An arginine on a helix of the target, 3-deoxy-D-manno-octulosonate 8-phosphate phosphatase KdsC from Pseudomonadota, distinguished the site for this 66-residue minibinder, with several binder loop residues gathered around it. All structures and outcomes described here were computed, and none was verified by experiment.

Target sequence: MANQKIINKAKAIRLLLLDVDGVLTDGCLYYGNNGEELKAFNIQDGLGIKLLQRNGIQVGIITGRTSTLLTRRATELGIELVVQGREDKLIALQETLKETQEQYNYKMEEIAFLGDDLPDVAVIRQVGLGVAVANACEFVVKNSHWQTSTKGGCGAVRELAEMILQAQDKLDSTLEDYL

Starting binder sequence: ELMFKFMATSKEDFEIAKKIVERLVEEHGREKYKAEFFPNDEEDPYGPIYYAYILPKNKSAKDIFV

Predicted structure:
């Protein structure tokens, strides 16, 4: 249910940046006694990411945590832009854009960010389209342009992917490939 | 519809993932959902990886690319 102002922002998006915990996952962390980590990813979010990529919209990840499981998931989905171990997400984004400008030359108005918690706020406020998942904390929602109706780990990435493609008039043609 | 992929890098975590998936299938209905488990590929270049899926009964993990 995006209004025209949000639709106009989505038209400009060329890069979608994602948090992991609470966005690609439901926010639950699973620990073993030896420190190994288990993660559960939503398959429909994965397809949403592939749909964006098929339409020339890059997907990237910025997360405060480091996880080999995330690295494997990113490889599976063809996500090349992965920044782990950075809680200072806006600074990390700015550094990444500078370091990759020969390969990618994105302006902030071309970037969307989907987040759920306080470390995401600085990025959400600066990007062209800052989005909160349905279960994001109130301060994040308050500083976001839009909020998904679905929760993190439960389809929020897929919902945003489809909203961006719809705003760019690409969703119907993309979905027809599956008829 | 529930379609989740649980990923683990050890047999110990895989056993935990399997238990979680079986519980989810029971909780959400065995008439609608199923579990599929994929043990480690010995020759995976990035090290051991295990998958446990909860899927609708009419889907197969082998046909899922994401």
């Amino acid at each position: 249910m995006a209004n025209q102002k949000i639709i106009n922002k989505a038209k400009a998006i060329r890069l979608l940046l994602l948090d992991v915990d609470g966005v690609l996952t439901d926010g639950c962390l699973y620990y073993g006694n030896n420190g190994e980590e288990l993660k559960a990813f939503n398959i429909q979010d994965g397809l949403g990411i592939k749909l964006l990529q098929r339409n020339g919209i890059q997907v990237g990840i910025i997360t405060g945590r480091t996880s080999t499981l995330l690295t494997r998931r990113a490889t599976e989905l063809g996500i090349e832009l992965v920044v782990q171990g950075r809680e200072d997400k806006l600074i990390a984004l700015q550094e990444t854009l500078k370091e990759t400008q020969e390969q990618y030359n994105y302006k902030m108005e071309e970037i969307a960010f989907l987040g759920d918690d306080l470390p995401d706020v600085a990025v959400i406020r600066q990007v062209g389209l800052g989005v909160a998942v349905a279960n994001a904390c109130e301060f994040v929602v308050k500083n976001s342009h839009w909020q998904t109706s679905t929760k993190g780990g439960c389809g929020a990435v897929r919902e945003l992917a489809e909203m961006i493609l719809q705003a760019q008039d690409k969703l119907d043609s993309t979905l027809e490939d599956y008829l | 519809e529930l379609m989740f992929k649980f990923m683990a890098t050890s047999k110990e975590d895989f056993e935990i993932a399997k238990k979680i998936v079986e519980r989810l299938v029971e909780e959400h209905g065995r008439e609608k959902y199923k579990a599929e488990f994929f043990p480690n590929d010995e020759e995976d270049p990035y090290g051991p990886i295990y998958y446990a899926y909860i899927l609708p009964k009419n889907k197969s993990a082998k046909d899922i690319f994401v």

In the starting model, the binder's first strand paired with the target through backbone hydrogen bonds from M3, K5 and M7 to target I43, F41 and K39, respectively. Binder D44, Y46, G47 and I49 surrounded the arginine, R72. Each mutant was compared with the parent sequence, the best design up to that point.

## Mutant 1: position 65

F to N at position 65 should, if tested, come out ahead of the parent sequence, according to the prediction. In this binder loop, F65 had no consistent target contact, and N65 only grazed target E76. Replacing an unengaged aromatic group with a polar one may have helped, although the contacts offered little explanation. The mutation was carried forward.

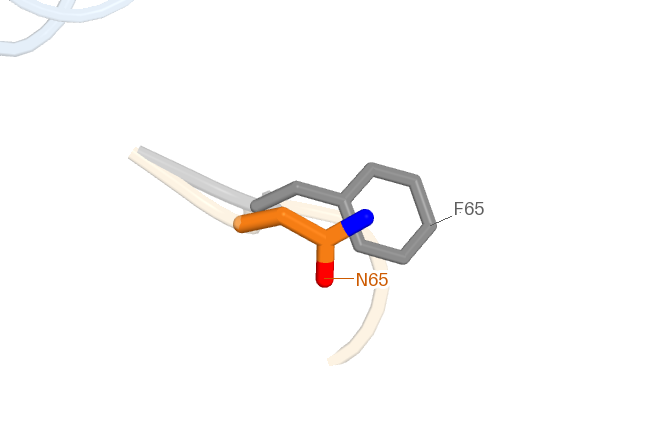
F to N at position 65, with no target residue near enough to draw; close-ups show old side chains in gray, new ones in orange and target residues in blue. Dashes in these pictures mark polar contacts in a single prediction; the text goes by what most predictions agree on, which may be fewer bonds.

## Mutant 2: positions 17 and 66

A to P at position 17 with V to G at position 66 seemingly gave far lower predicted affinity than the parent sequence, which was retained. Binder A17, in the first helix, had lightly touched target L38, while the terminal V66 had rested against I43, G46, L47, K50 and L77. The mutant could not be placed reliably. Proline may have disrupted the helix, glycine may have vacated a largely hydrophobic patch, or both.

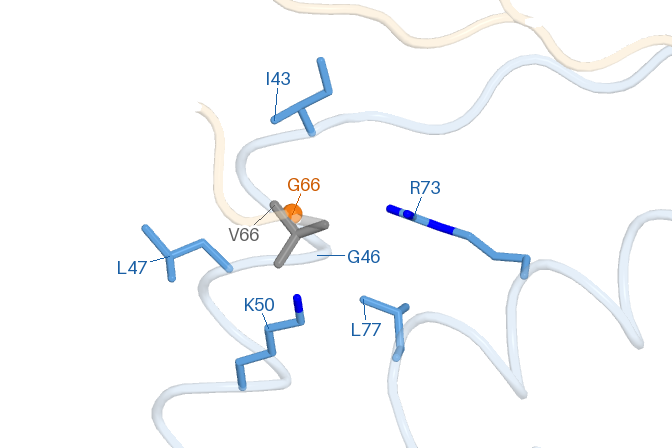
V to G at position 66, with target I43, G46, L47, K50, R73 and L77.

## Mutant 3: positions 10 and 13

S to N at position 10 with D to R at position 13 was predicted to leave the binder about as able to bind, so the parent sequence stood. Loop residue S10 had lacked a stable contact, whereas N10 hydrogen-bonded to target E37. In the helix, R13 kept the packing of D13 against E37 and added a salt bridge. Binder T9 and I49 also gained contacts, but G47 lost its backbone hydrogen bond to target R72, possibly offsetting the gains.

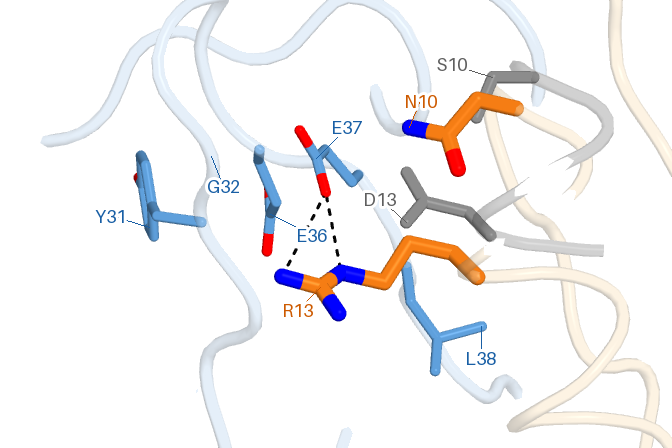
D to R at position 13 and S to N at position 10, with target Y31, G32, E36, E37 and L38.

## Mutant 4: positions 13 and 17

If tested, D to N at position 13 with A to H at position 17 would be expected to fall behind the parent sequence. These helix positions had faced target E37 and L38, respectively, but the mutant yielded no dependable binding arrangement and was dropped. Histidine may have been too bulky beside L38, although its effect was not isolated.

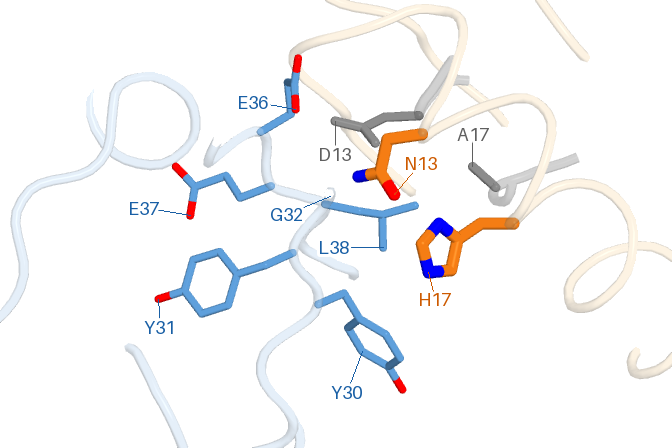
D to N at position 13 and A to H at position 17, with target Y30, Y31, G32, E36, E37 and L38.

## Mutant 5: position 66

V to I at position 66 apparently lowered the computed affinity, and the parent sequence was kept. Binder I66 still met target G46, L47 and L77 but lost valine's contacts with I43 and K50. The patch probably accommodated valine's compact shape better than the longer isoleucine.

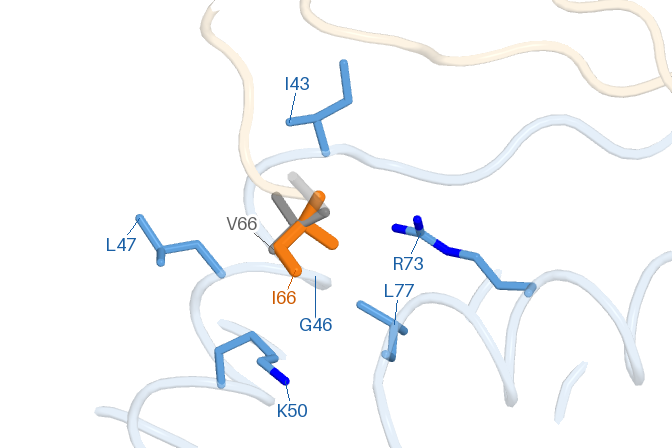
V to I at position 66, with target I43, G46, L47, K50, R73 and L77.

## Mutant 6: positions 5 and 13

K to R at position 5 with D to E at position 13 was modelled as leaving the binder less able to bind, and was discarded. Strand residue K5 had packed against target I43 and formed a salt bridge with E76, close to the like-charged R73; binder D13 had adjoined E37. No trustworthy complex emerged. Both mutations preserved charge, suggesting that added size or reach mattered at one or both positions.

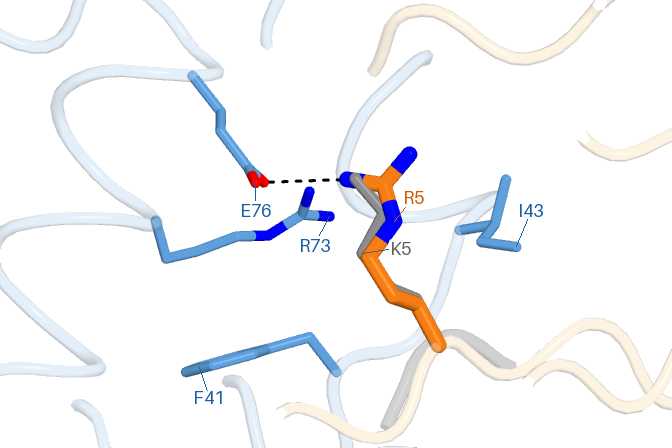
K to R at position 5, with target F41, I43, R73 and E76.

## Mutant 7: positions 6 and 13

F to M at position 6 with D to G at position 13 was predicted to come out far ahead if tested, and became the parent sequence. On the strand, F6 had contacted target L38 and A40, while M6 reached only A40. Binder G13 replaced aspartate's packing against target E37 with a backbone hydrogen bond. Binder S10 also hydrogen-bonded to E37, and M7 gained contact with E76. Removing an acidic side chain may have let the helix settle against E37, but the mutations were not tested separately.

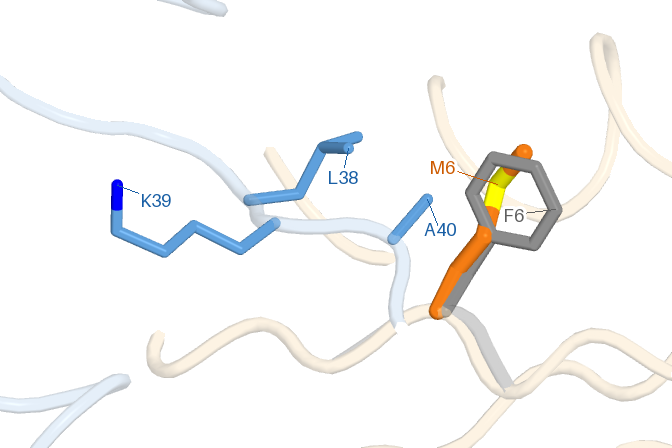
F to M at position 6, with target L38, K39 and A40.

## Mutant 8: position 8

A to L at position 8 seemingly made the predicted affinity much lower, leaving the parent sequence in place. Strand residue A8 had only brushed target E37, L38 and L69, whereas L8 pressed against L38. Binder M7, T9 and Y46 gained contacts, but M7 lost target E76, I16 lost L38, and G13 lost its hydrogen bond to E37. The larger side chain probably shifted the surrounding interface.

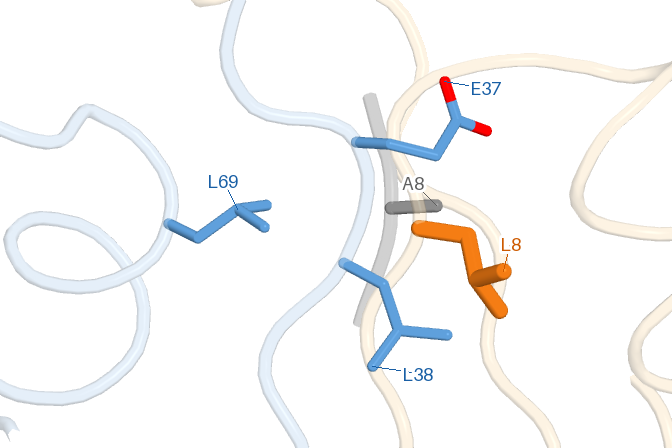
A to L at position 8, with target E37, L38 and L69.

## Mutant 9: positions 4 and 9

F to M at position 4 with T to D at position 9 was expected to leave the binder better able to bind, and both mutations were adopted. On the strand, M4 lay against target A40, whereas F4 had met N42. In the loop, D9 preserved threonine's contact with target L69 and added a hydrogen bond to T68, a suitable partner for a carboxylate. Binder I16 also gained contact with E37. Either mutation could have contributed.

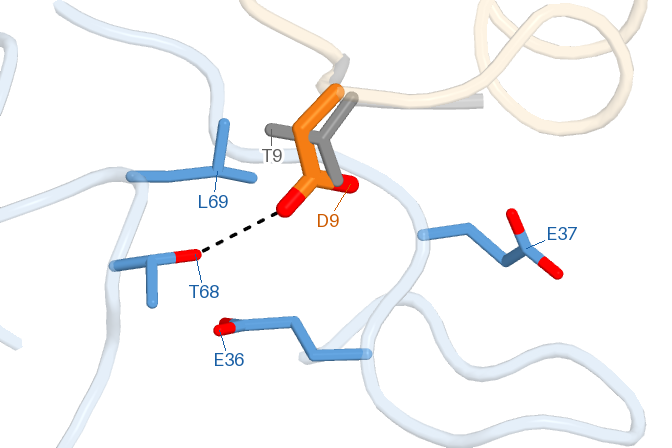
T to D at position 9, with target E36, E37, T68 and L69.

## Mutant 10: positions 7 and 16

In a test, M to K at position 7 with I to Y at position 16 would be expected to trail the parent sequence by a wide margin, so neither was kept. Binder K7 retained the strand pairing and packing against target F41 and R73, and formed a salt bridge with E76, but lost R72. Binder Y51 lost both its hydrogen bond and its packing with E76, suggesting that lysine displaced it. In the helix, Y16 added target Y30 to isoleucine's contacts with E37 and L38, and its bulk may also have played a part.

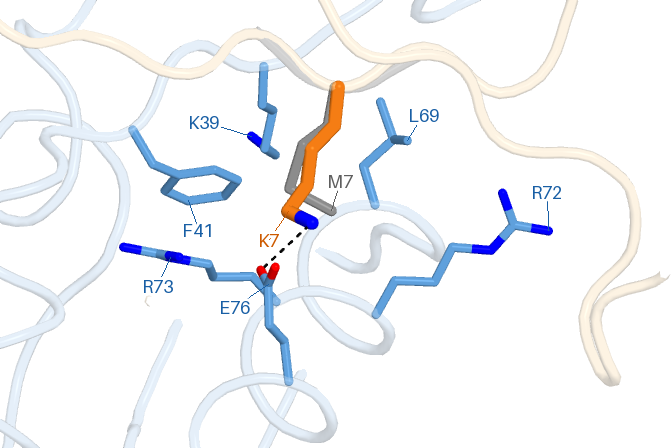
M to K at position 7, with target K39, F41, L69, R72, R73 and E76.

## Mutant 11: positions 6 and 11

M to F at position 6 with K to E at position 11 appeared to raise the computed affinity, giving a new parent sequence. The restored F6 covered target L38 as well as A40, while helix position 11 had no lasting target contact with either residue. Broader hydrophobic packing was a plausible cause, although the charge reversal could have acted indirectly. The result also hinted that G13, rather than M6, had driven the gain in mutant 7.

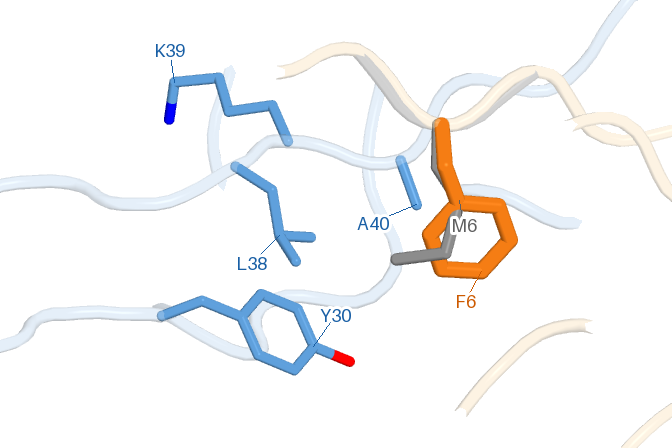
M to F at position 6, with target Y30, L38, K39 and A40.

## Mutant 12: positions 6 and 8

F to A at position 6 with A to Q at position 8 was predicted to leave the binder far less able to bind, and was set aside. Binder A6 still touched target L38 and A40, though with a much smaller side chain. Q8 packed against target E37 and hydrogen-bonded to its backbone, while binder Y51 lost its packing with E76. Reduced burial at position 6 and crowding at position 8 were both possible causes.

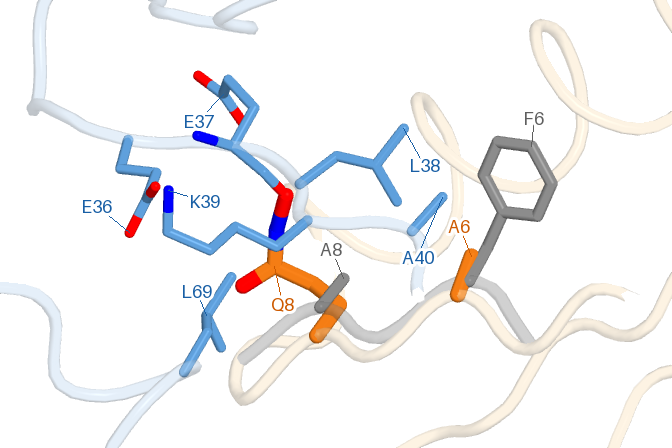
F to A at position 6 and A to Q at position 8, with target E36, E37, L38, K39, A40 and L69.

## Mutant 13: position 8

A to F at position 8 should, by the prediction, finish far behind the parent sequence if tested, and it was not kept. Binder F8 lay against target L38, but F6 lost that contact, M7 lost E76, and D9 lost its hydrogen bond to T68. Binder E12 also came near the like-charged target E37. As with leucine, bulk here seemed to displace neighboring interactions.

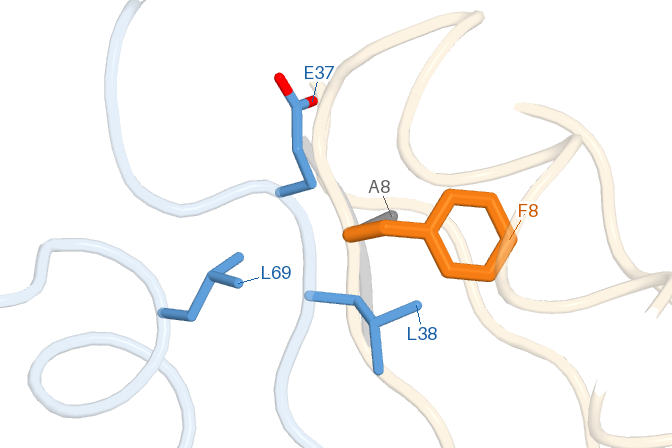
A to F at position 8, with target E37, L38 and L69.

## Mutant 14: positions 5 and 7

K to R at position 5 with M to A at position 7 seemingly gave far lower modelled affinity, so the parent sequence remained. Binder R5 reproduced lysine's contacts. A7 kept the backbone bond to target K39 but lost all packing against F41, R72, R73 and E76, and binder Y51 no longer packed against E76. The missing methionine was the likelier cause, although R5 had also featured in the unfavorable mutant 6.

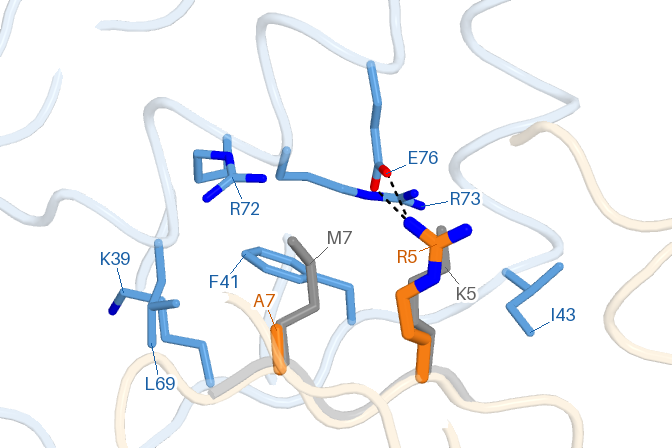
K to R at position 5 and M to A at position 7, with target K39, F41, I43, L69, R72, R73 and E76.

## Mutant 15: position 44

D to N at position 44 was computed to leave the binder roughly as able to bind, and the parent sequence was unchanged. Loop residue D44 had formed a salt bridge with target R72, which the neutral N44 scarcely reached. That charge pair therefore appeared to contribute little.

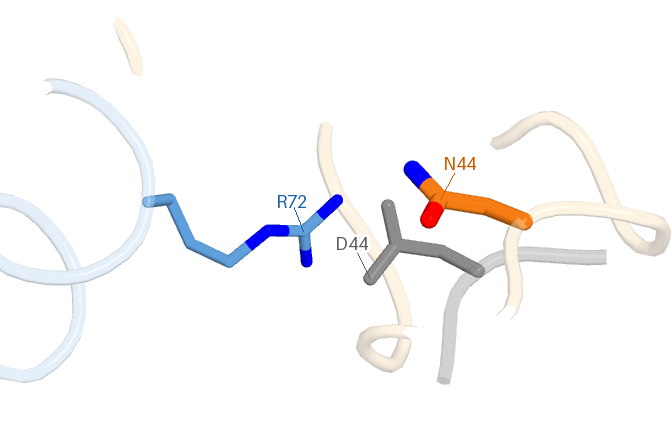
D to N at position 44, with target R72.

## Overall design and target preferences

The best design was mutant 11, with a confidently modelled interface and far better predicted binding than the starting binder. It carried M4, D9, E11, G13 and N65.

Final binder sequence: ELMMKFMADSEEGFEIAKKIVERLVEEHGREKYKAEFFPNDEEDPYGPIYYAYILPKNKSAKDINV

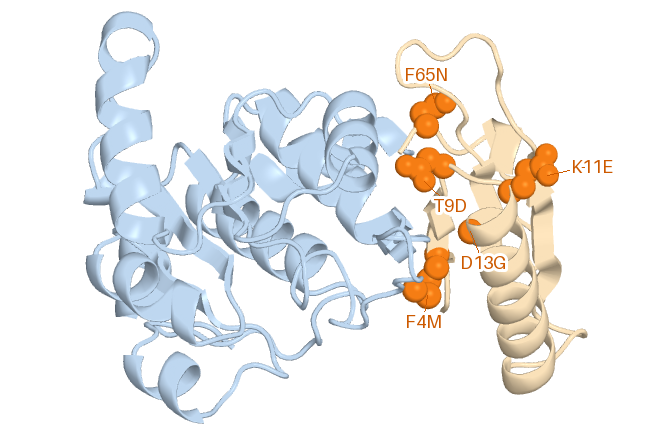
The whole final complex, with the target in pale blue, the binder in pale orange and side chains that differ from the start as orange spheres.

The predictions favored a binder strand paired with target K39, F41 and I43 through positions 7, 5 and 3. Its preferred side chains were lysine at 5 for target E76, phenylalanine at 6 over L38 and A40, a long, uncharged methionine at 7 against F41, R72, R73 and E76, and a small alanine at 8. Compact valine at 66 suited the patch around target I43, L47 and L77. Binder Y46 and I49 against R72, and Y51 against E76, completed the main contacts, while the salt bridge from position 44 seemed dispensable.

Polar asparagine was favored at 65. Glycine at 13 near target E37, aspartate at 9 near T68, methionine at 4 and glutamate at 11 were supported only in paired mutations. The predictions argued most directly against bulk at position 8 and isoleucine at 66. From paired mutations, they also cautioned against shortening or charging position 7, arginine at 5, proline or histidine at 17, and glycine at 66.